# A nanobody against a DUF503 domain-containing protein

Let's begin with a phenylalanine. It sits on a strand of our target, a DUF503 domain-containing protein, and its aromatic ring marks a site where that strand and a helix offer a mixture of greasy and charged side chains.

Here is the target: MSLHAGILKLWLDLPENTSLKGKRQIIQPLIRQLQNRFNLSVAEAEEMDRWKTAVIGISCISNSAVVADQLLNKVLAFVTDGGFDVVIRDFQIEIMAV

And here is the starting nanobody: EVQLVESGGGLVQPGGSLTLSCAASGFTFSSYLMAWYRQAPGKKRELVAFITTRGSTNYMDSVKGRFTISRDNAKNSVYLQMNSLRAEDTAVYYCAAKSSGSGRTSWGQGTLVTVSS

In silico complex, binder last:
Amino acid sequence: MSLHAGILKLWLDLPENTSLKGKRQIIQPLIRQLQNRFNLSVAEAEEMDRWKTAVIGISCISNSAVVADQLLNKVLAFVTDGGFDVVIRDFQIEIMAV
Amino acid sequence: EVQLVESGGGLVQPGGSLTLSCAASGFTFSSYLMAWYRQAPGKKRELVAFITTRGSTNYMDSVKGRFTISRDNAKNSVYLQMNSLRAEDTAVYYCAAKSSGSGRTSWGQGTLVTVSS
Repeated sequence: MSLHAGILKLWLDLPENTSLKGKRQIIQPLIRQLQNRFNLSVAEAEEMDRWKTAVIGISCISNSAVVADQLLNKVLAFVTDGGFDVVIRDFQIEIMAV
Repeated sequence: EVQLVESGGGLVQPGGSLTLSCAASGFTFSSYLMAWYRQAPGKKRELVAFITTRGSTNYMDSVKGRFTISRDNAKNSVYLQMNSLRAEDTAVYYCAAKSSGSGRTSWGQGTLVTVSS
């Protein structure tokens, strides 16, 4: 049984945001809830200077590729359904043996 | 005014198939994340599947492999193909649209799917 890393890259639109300060107020709570609810590593990257978009990287480790994939799909559902002021523009999931 | 109108619900036997459609109007359809939710009697509404503006799809675990969400931006429509239907799929199915421009969710009126022998 091998170790698997699951990686989710998430491109978000922040349709009502009008400042970098406002972006932080939307994205920081989202990151905290992802970390707390799902016990994931989460970081913002790319497009840091954009008001209306954000890119979030998410990772997990599991001894099951299926479990990693299921977890990342639940994260996507949570972001979509969770009442955050974001809209998912696109995402990528990769599961890899490490 | 955003309008979403579902159709295609009905009575179907276990193992059967059904295609739900949602016709959208009153907005720029290609700029919306589109989703299907369902609500069974006595249960909370749950997210079934969504499709992003770029075409990436996500499914709840219990329907993955059986349901397929798709969109046709030229027809302002989103679809849910449901295969291998089970009794637990019985619910009112709702189309939802979430605008990247406003972040607000718009809802259709729902279409009933009953899976029963």

Numbering runs sequentially along each chain, without an antibody scheme. Every structure and outcome here comes from a prediction model, and none is measured in an assay.

That phenylalanine is the target's Phe91, and the binder's CDR2 gathers around it. The binder's framework meets the target helix from Asp69 to Asp81, while CDR3 reaches target Val86, Val87 and Asp13. Each step makes one change to the parent sequence, meaning the best design so far, and is compared with it.

## CDR2, between helix and strand

We open with p.Phe50Arg. The binder's Phe50 lies against target Leu76 and Thr80 on the helix, and Ile88 and Phe91 on the strand. The variant ranks far worse. The model cannot place it with confidence, so we have no new contacts to read, but a charge is probably costly in so nonpolar a patch.

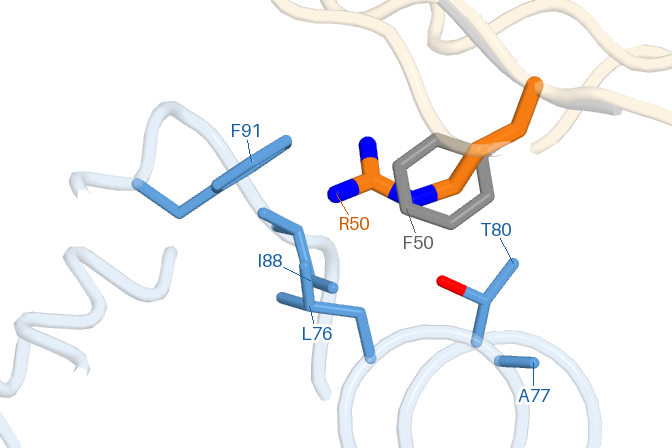
Here p.Phe50Arg is laid onto the parent's pose, with the old side chain gray, the new one orange, and target Leu76, Thr80, Ile88 and Phe91 blue. These views use one predicted model apiece and draw its polar contacts as dashes; only those that persist from model to model count as bonds in the text.

With p.Phe50Asn, a small neutral amide replaces the same ring among the same four target residues. This is a far poorer predicted binder, again without a reliable pose. Charge therefore seems not to be the whole story, and losing the broad hydrophobic surface may be enough.

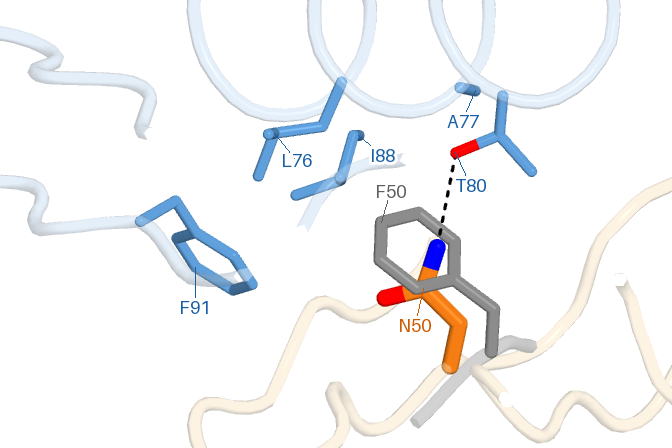
The change p.Phe50Asn appears with target Leu76, Thr80, Ile88 and Phe91.

Two positions along, the binder's Thr52 rests on target Arg89 and Phe91, and the change is p.Thr52Glu. By the model, it is far less likely to bind. No dependable complex emerges. You might expect glutamate to pair with the arginine, but target Asp90 is next door, and a longer side chain may not fit.

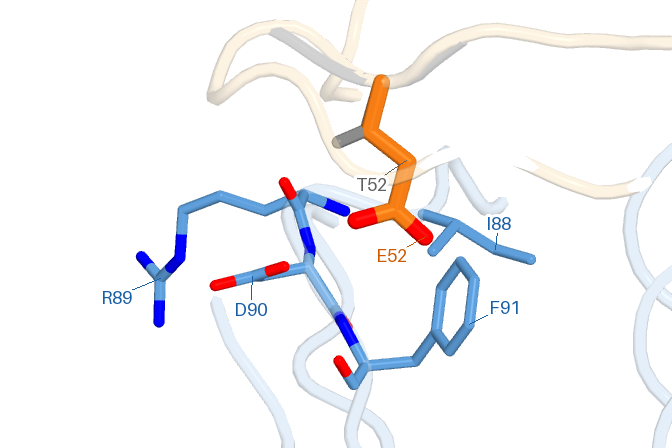
Laid onto the parent's pose, p.Thr52Glu is shown beside target Arg89, Asp90 and Phe91.

What about p.Thr52Trp, which puts an aromatic where threonine meets target Arg89 and Phe91? It ranks far worse, and its placement is uncertain. Glutamate and tryptophan are both larger than threonine, which suggests that room is limited.

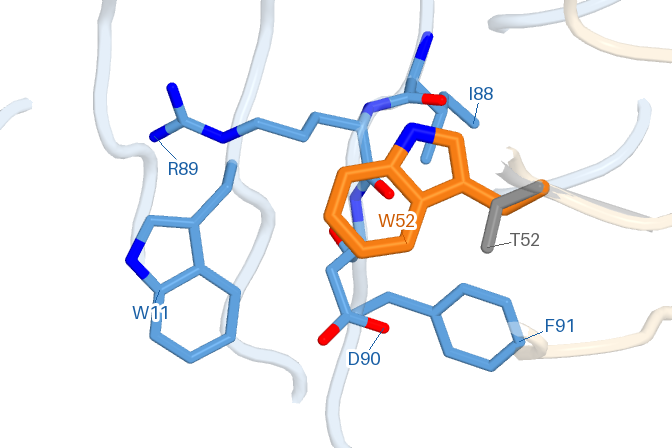
The p.Thr52Trp variant is overlaid on the parent's pose, with target Trp11, Arg89, Asp90 and Phe91.

## CDR3, at the edge of the site

Next comes p.Thr105Ser, removing a methyl group from a binder residue that has no lasting contact with the target. The result is a poorer predicted binder. The pose shifts: binder Asn58 and Lys98 lose their hydrogen bonds to the backbone of target Asn73 and Val86, and binder Asp61 loses its salt bridge to target Lys74. Perhaps threonine helps hold the loop in shape.

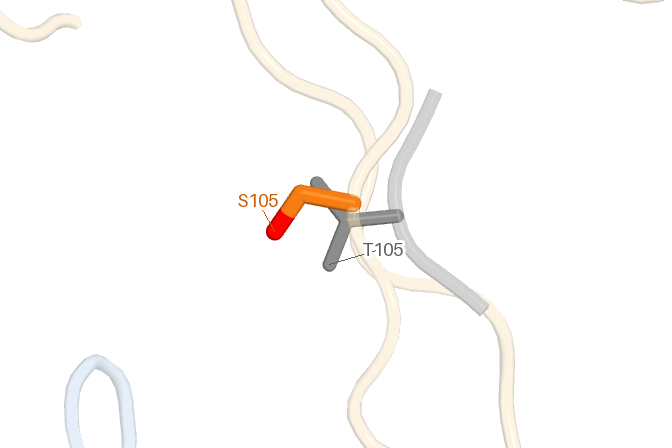
This view shows p.Thr105Ser, with no target residue near enough to draw.

The binder's Ser100 leans on target Asp13, and p.Ser100Ile swaps its hydroxyl for a branched hydrocarbon. This step ranks better, and the variant becomes the parent sequence. Isoleucine still meets Asp13, and binder Asp61 gains a contact with target Gln70. A less polar residue may suit a neighborhood that includes target Pro15 and Val87.

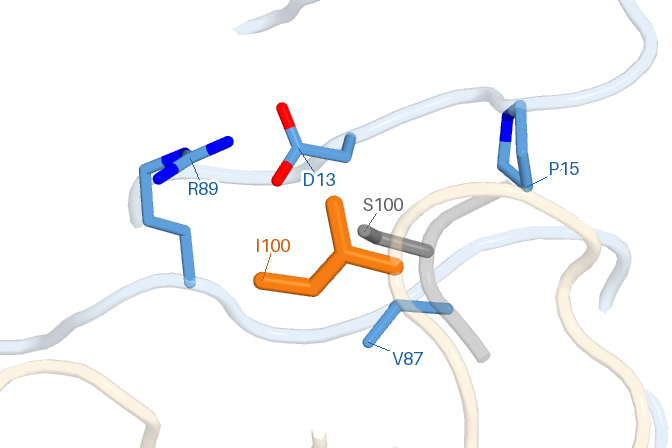
Target Asp13, Pro15, Val87 and Arg89 are drawn around p.Ser100Ile.

## CDR2, from target Phe91 to Asn73

In the new parent sequence, binder Phe50 touches target Leu76, Thr80 and Phe91, and p.Phe50His offers them a different ring. The model finds it far less likely to bind and settles on no trustworthy pose. Histidine is flat and aromatic, but it is probably too small or too polar for this patch.

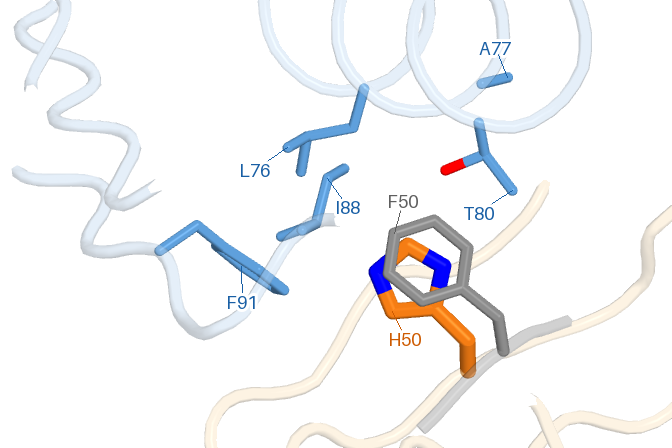
We see p.Phe50His with target Leu76, Thr80, Ile88 and Phe91.

Now take p.Thr52Ile, which keeps the branched shape of a residue lying along target Arg89, Asp90 and Phe91. It ranks far worse. Isoleucine holds on to Asp90 and Phe91 but leaves Arg89. Binder Ser56 loses its hydrogen bond to target Asp90, and binder Asn58 its contact with target Leu76. Binder Arg54 gains a salt bridge to Asp90 and escapes the like charge of Arg89, apparently without compensating. All three replacements point toward a small, hydroxyl-bearing residue here.

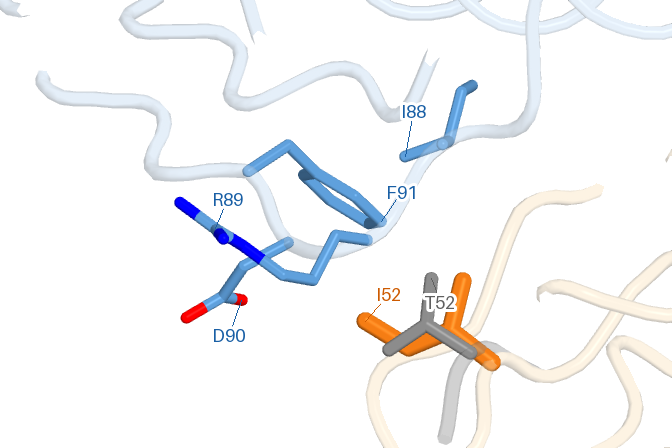
The change p.Thr52Ile sits beside target Ile88, Arg89, Asp90 and Phe91.

The binder's Asn58 hydrogen-bonds to both the side chain and backbone of target Asn73, and touches Leu76. With p.Asn58Gly, its side chain is removed. We get a far poorer predicted binder, which the model cannot dock with any certainty. Glycine probably leaves a gap against the helix, and it may also loosen the binder's backbone.

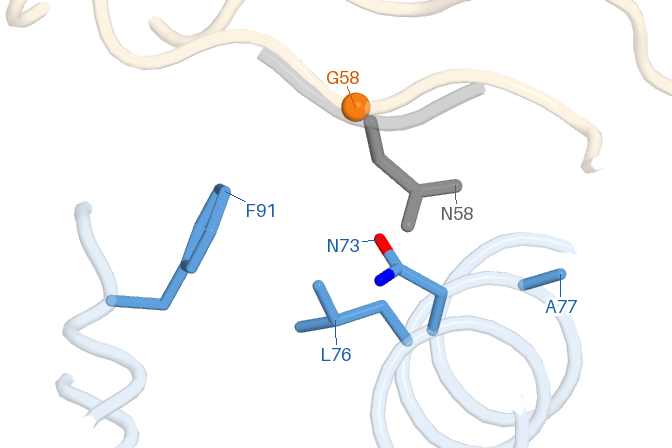
Here is p.Asn58Gly with target Asn73, Leu76, Ala77 and Phe91.

## CDR3, beside target Glu16

The binder's Ser102 only grazes target Pro15 and Glu16, and p.Ser102Arg brings a positive charge to that spot. The variant ranks worse. Arginine grazes the same pair without forming a salt bridge, while binder Lys98 loses its hydrogen bond to the backbone of target Val86. That loss may account for the decline.

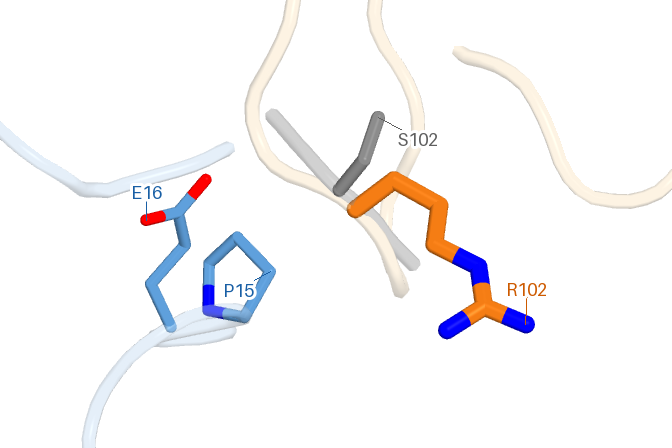
Target Pro15 and Glu16 accompany p.Ser102Arg.

## The flanks of CDR2

With p.Asn58Tyr, a large ring replaces the amide that bonds to target Asn73 and touches Leu76. By the model, this design is more likely to bind, and we carry it forward as the parent sequence. Tyrosine lies across target Asn73, Leu76 and Ala77. Both hydrogen bonds go, as does the salt bridge from binder Asp61 to target Lys74. Set beside glycine, this suggests that covering the helix matters more than those particular polar links.

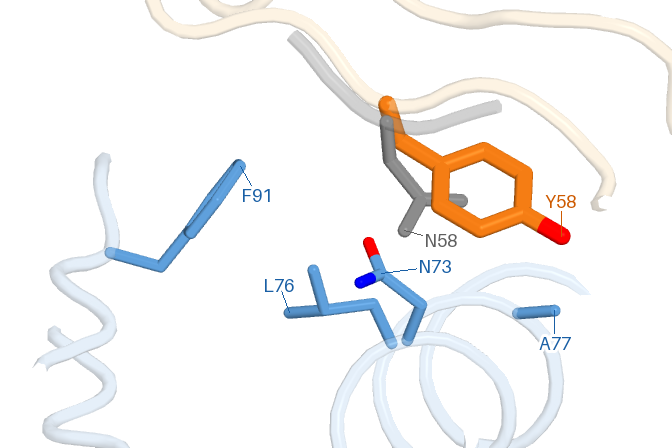
This close-up shows p.Asn58Tyr with target Asn73, Leu76, Ala77 and Phe91.

The binder's Thr53 makes only glancing contact with target Arg89, and p.Thr53Gln lengthens its reach. Out comes a poorer predicted binder. Glutamine engages Arg89 no more closely, and binder Ile100 picks up a contact with target Asp13. The contacts do not explain this result.

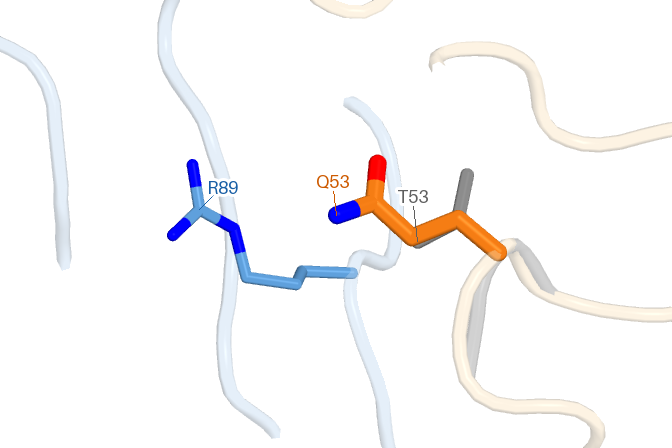
The change p.Thr53Gln is drawn with target Arg89.

## CDR3, over target Pro15 and Val87

Consider p.Gly103Phe, at a binder glycine that brushes target Pro15 and Val87. It ranks far worse. The ring finds no steady partner, the pose moves, and binder Lys98 comes away from target Val87. The loop may need glycine's small size or its backbone freedom.

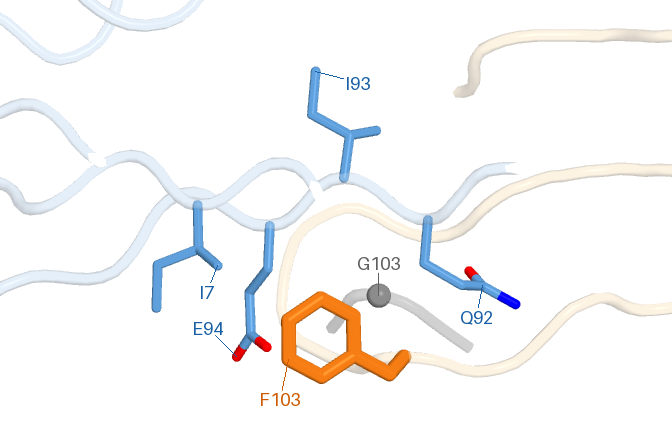
For p.Gly103Phe, the parent binder is laid onto the new pose, with target Ile7, Gln92, Ile93 and Glu94.

The binder's Ser99 just reaches target Val87, and p.Ser99Val makes it hydrophobic. Binding becomes far less likely, by the model. The new valine keeps no stable target contact, although binder Ile100 now meets target Pro15. Branching close to the backbone may distort the loop, but the contacts leave the cause open.

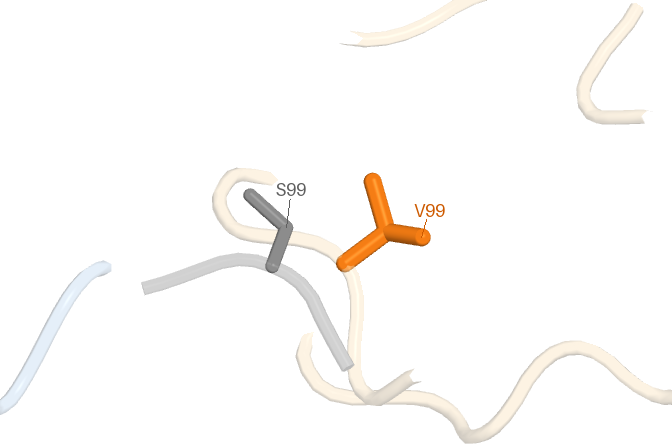
No target residue lies close enough to appear with p.Ser99Val.

Then we have p.Gly101Asp, adding an acid where the binder's glycine lightly touches target Pro15. This is a better predicted binder, and it takes over as the parent sequence. Aspartate touches Pro15 just as lightly, so no new contact explains the gain. One possibility is that replacing glycine makes the loop less floppy.

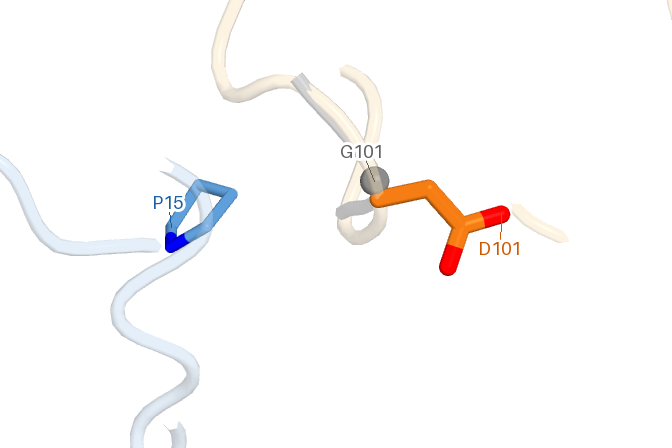
Here p.Gly101Asp appears next to target Pro15.

In this parent sequence, binder Ile100 rests on target Val87, and p.Ile100Ala trims it to a methyl group. The two designs rank about the same, so isoleucine stays. Alanine only skims target Asp13, Pro15 and Val87, while binder Thr52 gains a hydrogen bond to the backbone of target Arg89. Bulk seems dispensable here, and the earlier gain may owe more to losing serine's hydroxyl.

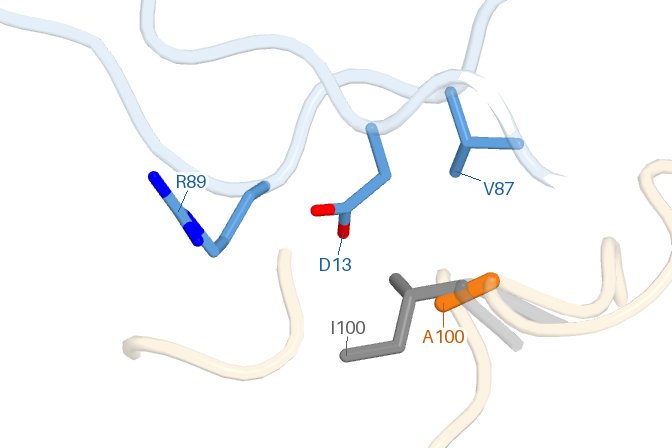
Target Asp13, Val87 and Arg89 are shown with p.Ile100Ala.

## CDR2, facing target Leu76 and Thr80

With p.Phe50Ser, a small polar residue replaces the ring that contacts target Leu76, Thr80 and Phe91. The variant ranks far worse. Serine makes no sustained contact with the target, presumably because it is too short to span helix and strand.

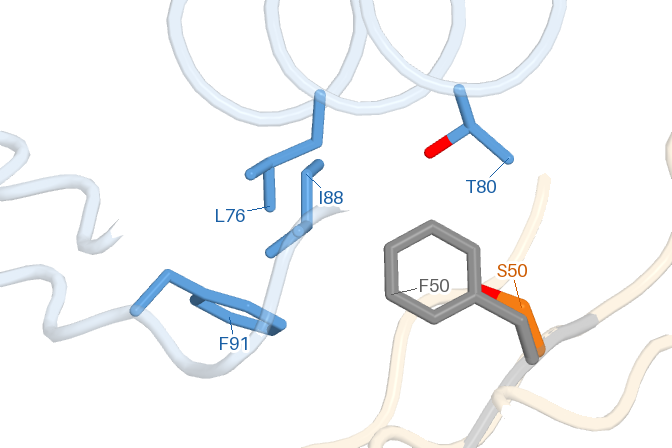
We see p.Phe50Ser among target Leu76, Thr80, Ile88 and Phe91.

## The whole interface

The best design carries p.Asn58Tyr/p.Ser100Ile/p.Gly101Asp. It ranks far better than the starting nanobody, and its interface is predicted with confidence.

Its sequence is: EVQLVESGGGLVQPGGSLTLSCAASGFTFSSYLMAWYRQAPGKKRELVAFITTRGSTYYMDSVKGRFTISRDNAKNSVYLQMNSLRAEDTAVYYCAAKSIDSGRTSWGQGTLVTVSS

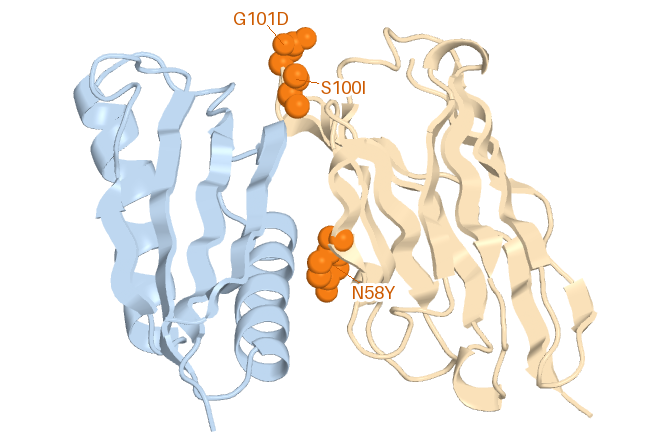
The whole complex has the target in pale blue, the binder in pale orange, and the side chains that differ from the start as orange spheres.

So what does this target want? The predictions favor a hydrophobic ring at binder position 50, against target Leu76, Thr80 and Phe91, and a broad side chain such as tyrosine at 58, covering target Asn73, Leu76 and Ala77. At 52 they favor a compact threonine, which in the best design joins binder Ser56 in hydrogen bonding to target Asp90.

Around that core, the favored design keeps binder Lys98 on target Val86 and Val87. It also holds the helix through the framework, with binder Tyr37 on target Asp81, binder Leu47 on target Ala77 and Thr80, and binder Lys64 paired with target Asp69. In CDR3, isoleucine or alanine serves at 100, and aspartate is preferred to glycine at 101.

The predictions argue against polar or charged residues at binder position 50, larger ones at 52, and glycine at 58. They also favor keeping the binder's Thr53, Ser99, Ser102, Gly103 and Thr105 over the replacements tried, even though these residues touch the target little or not at all.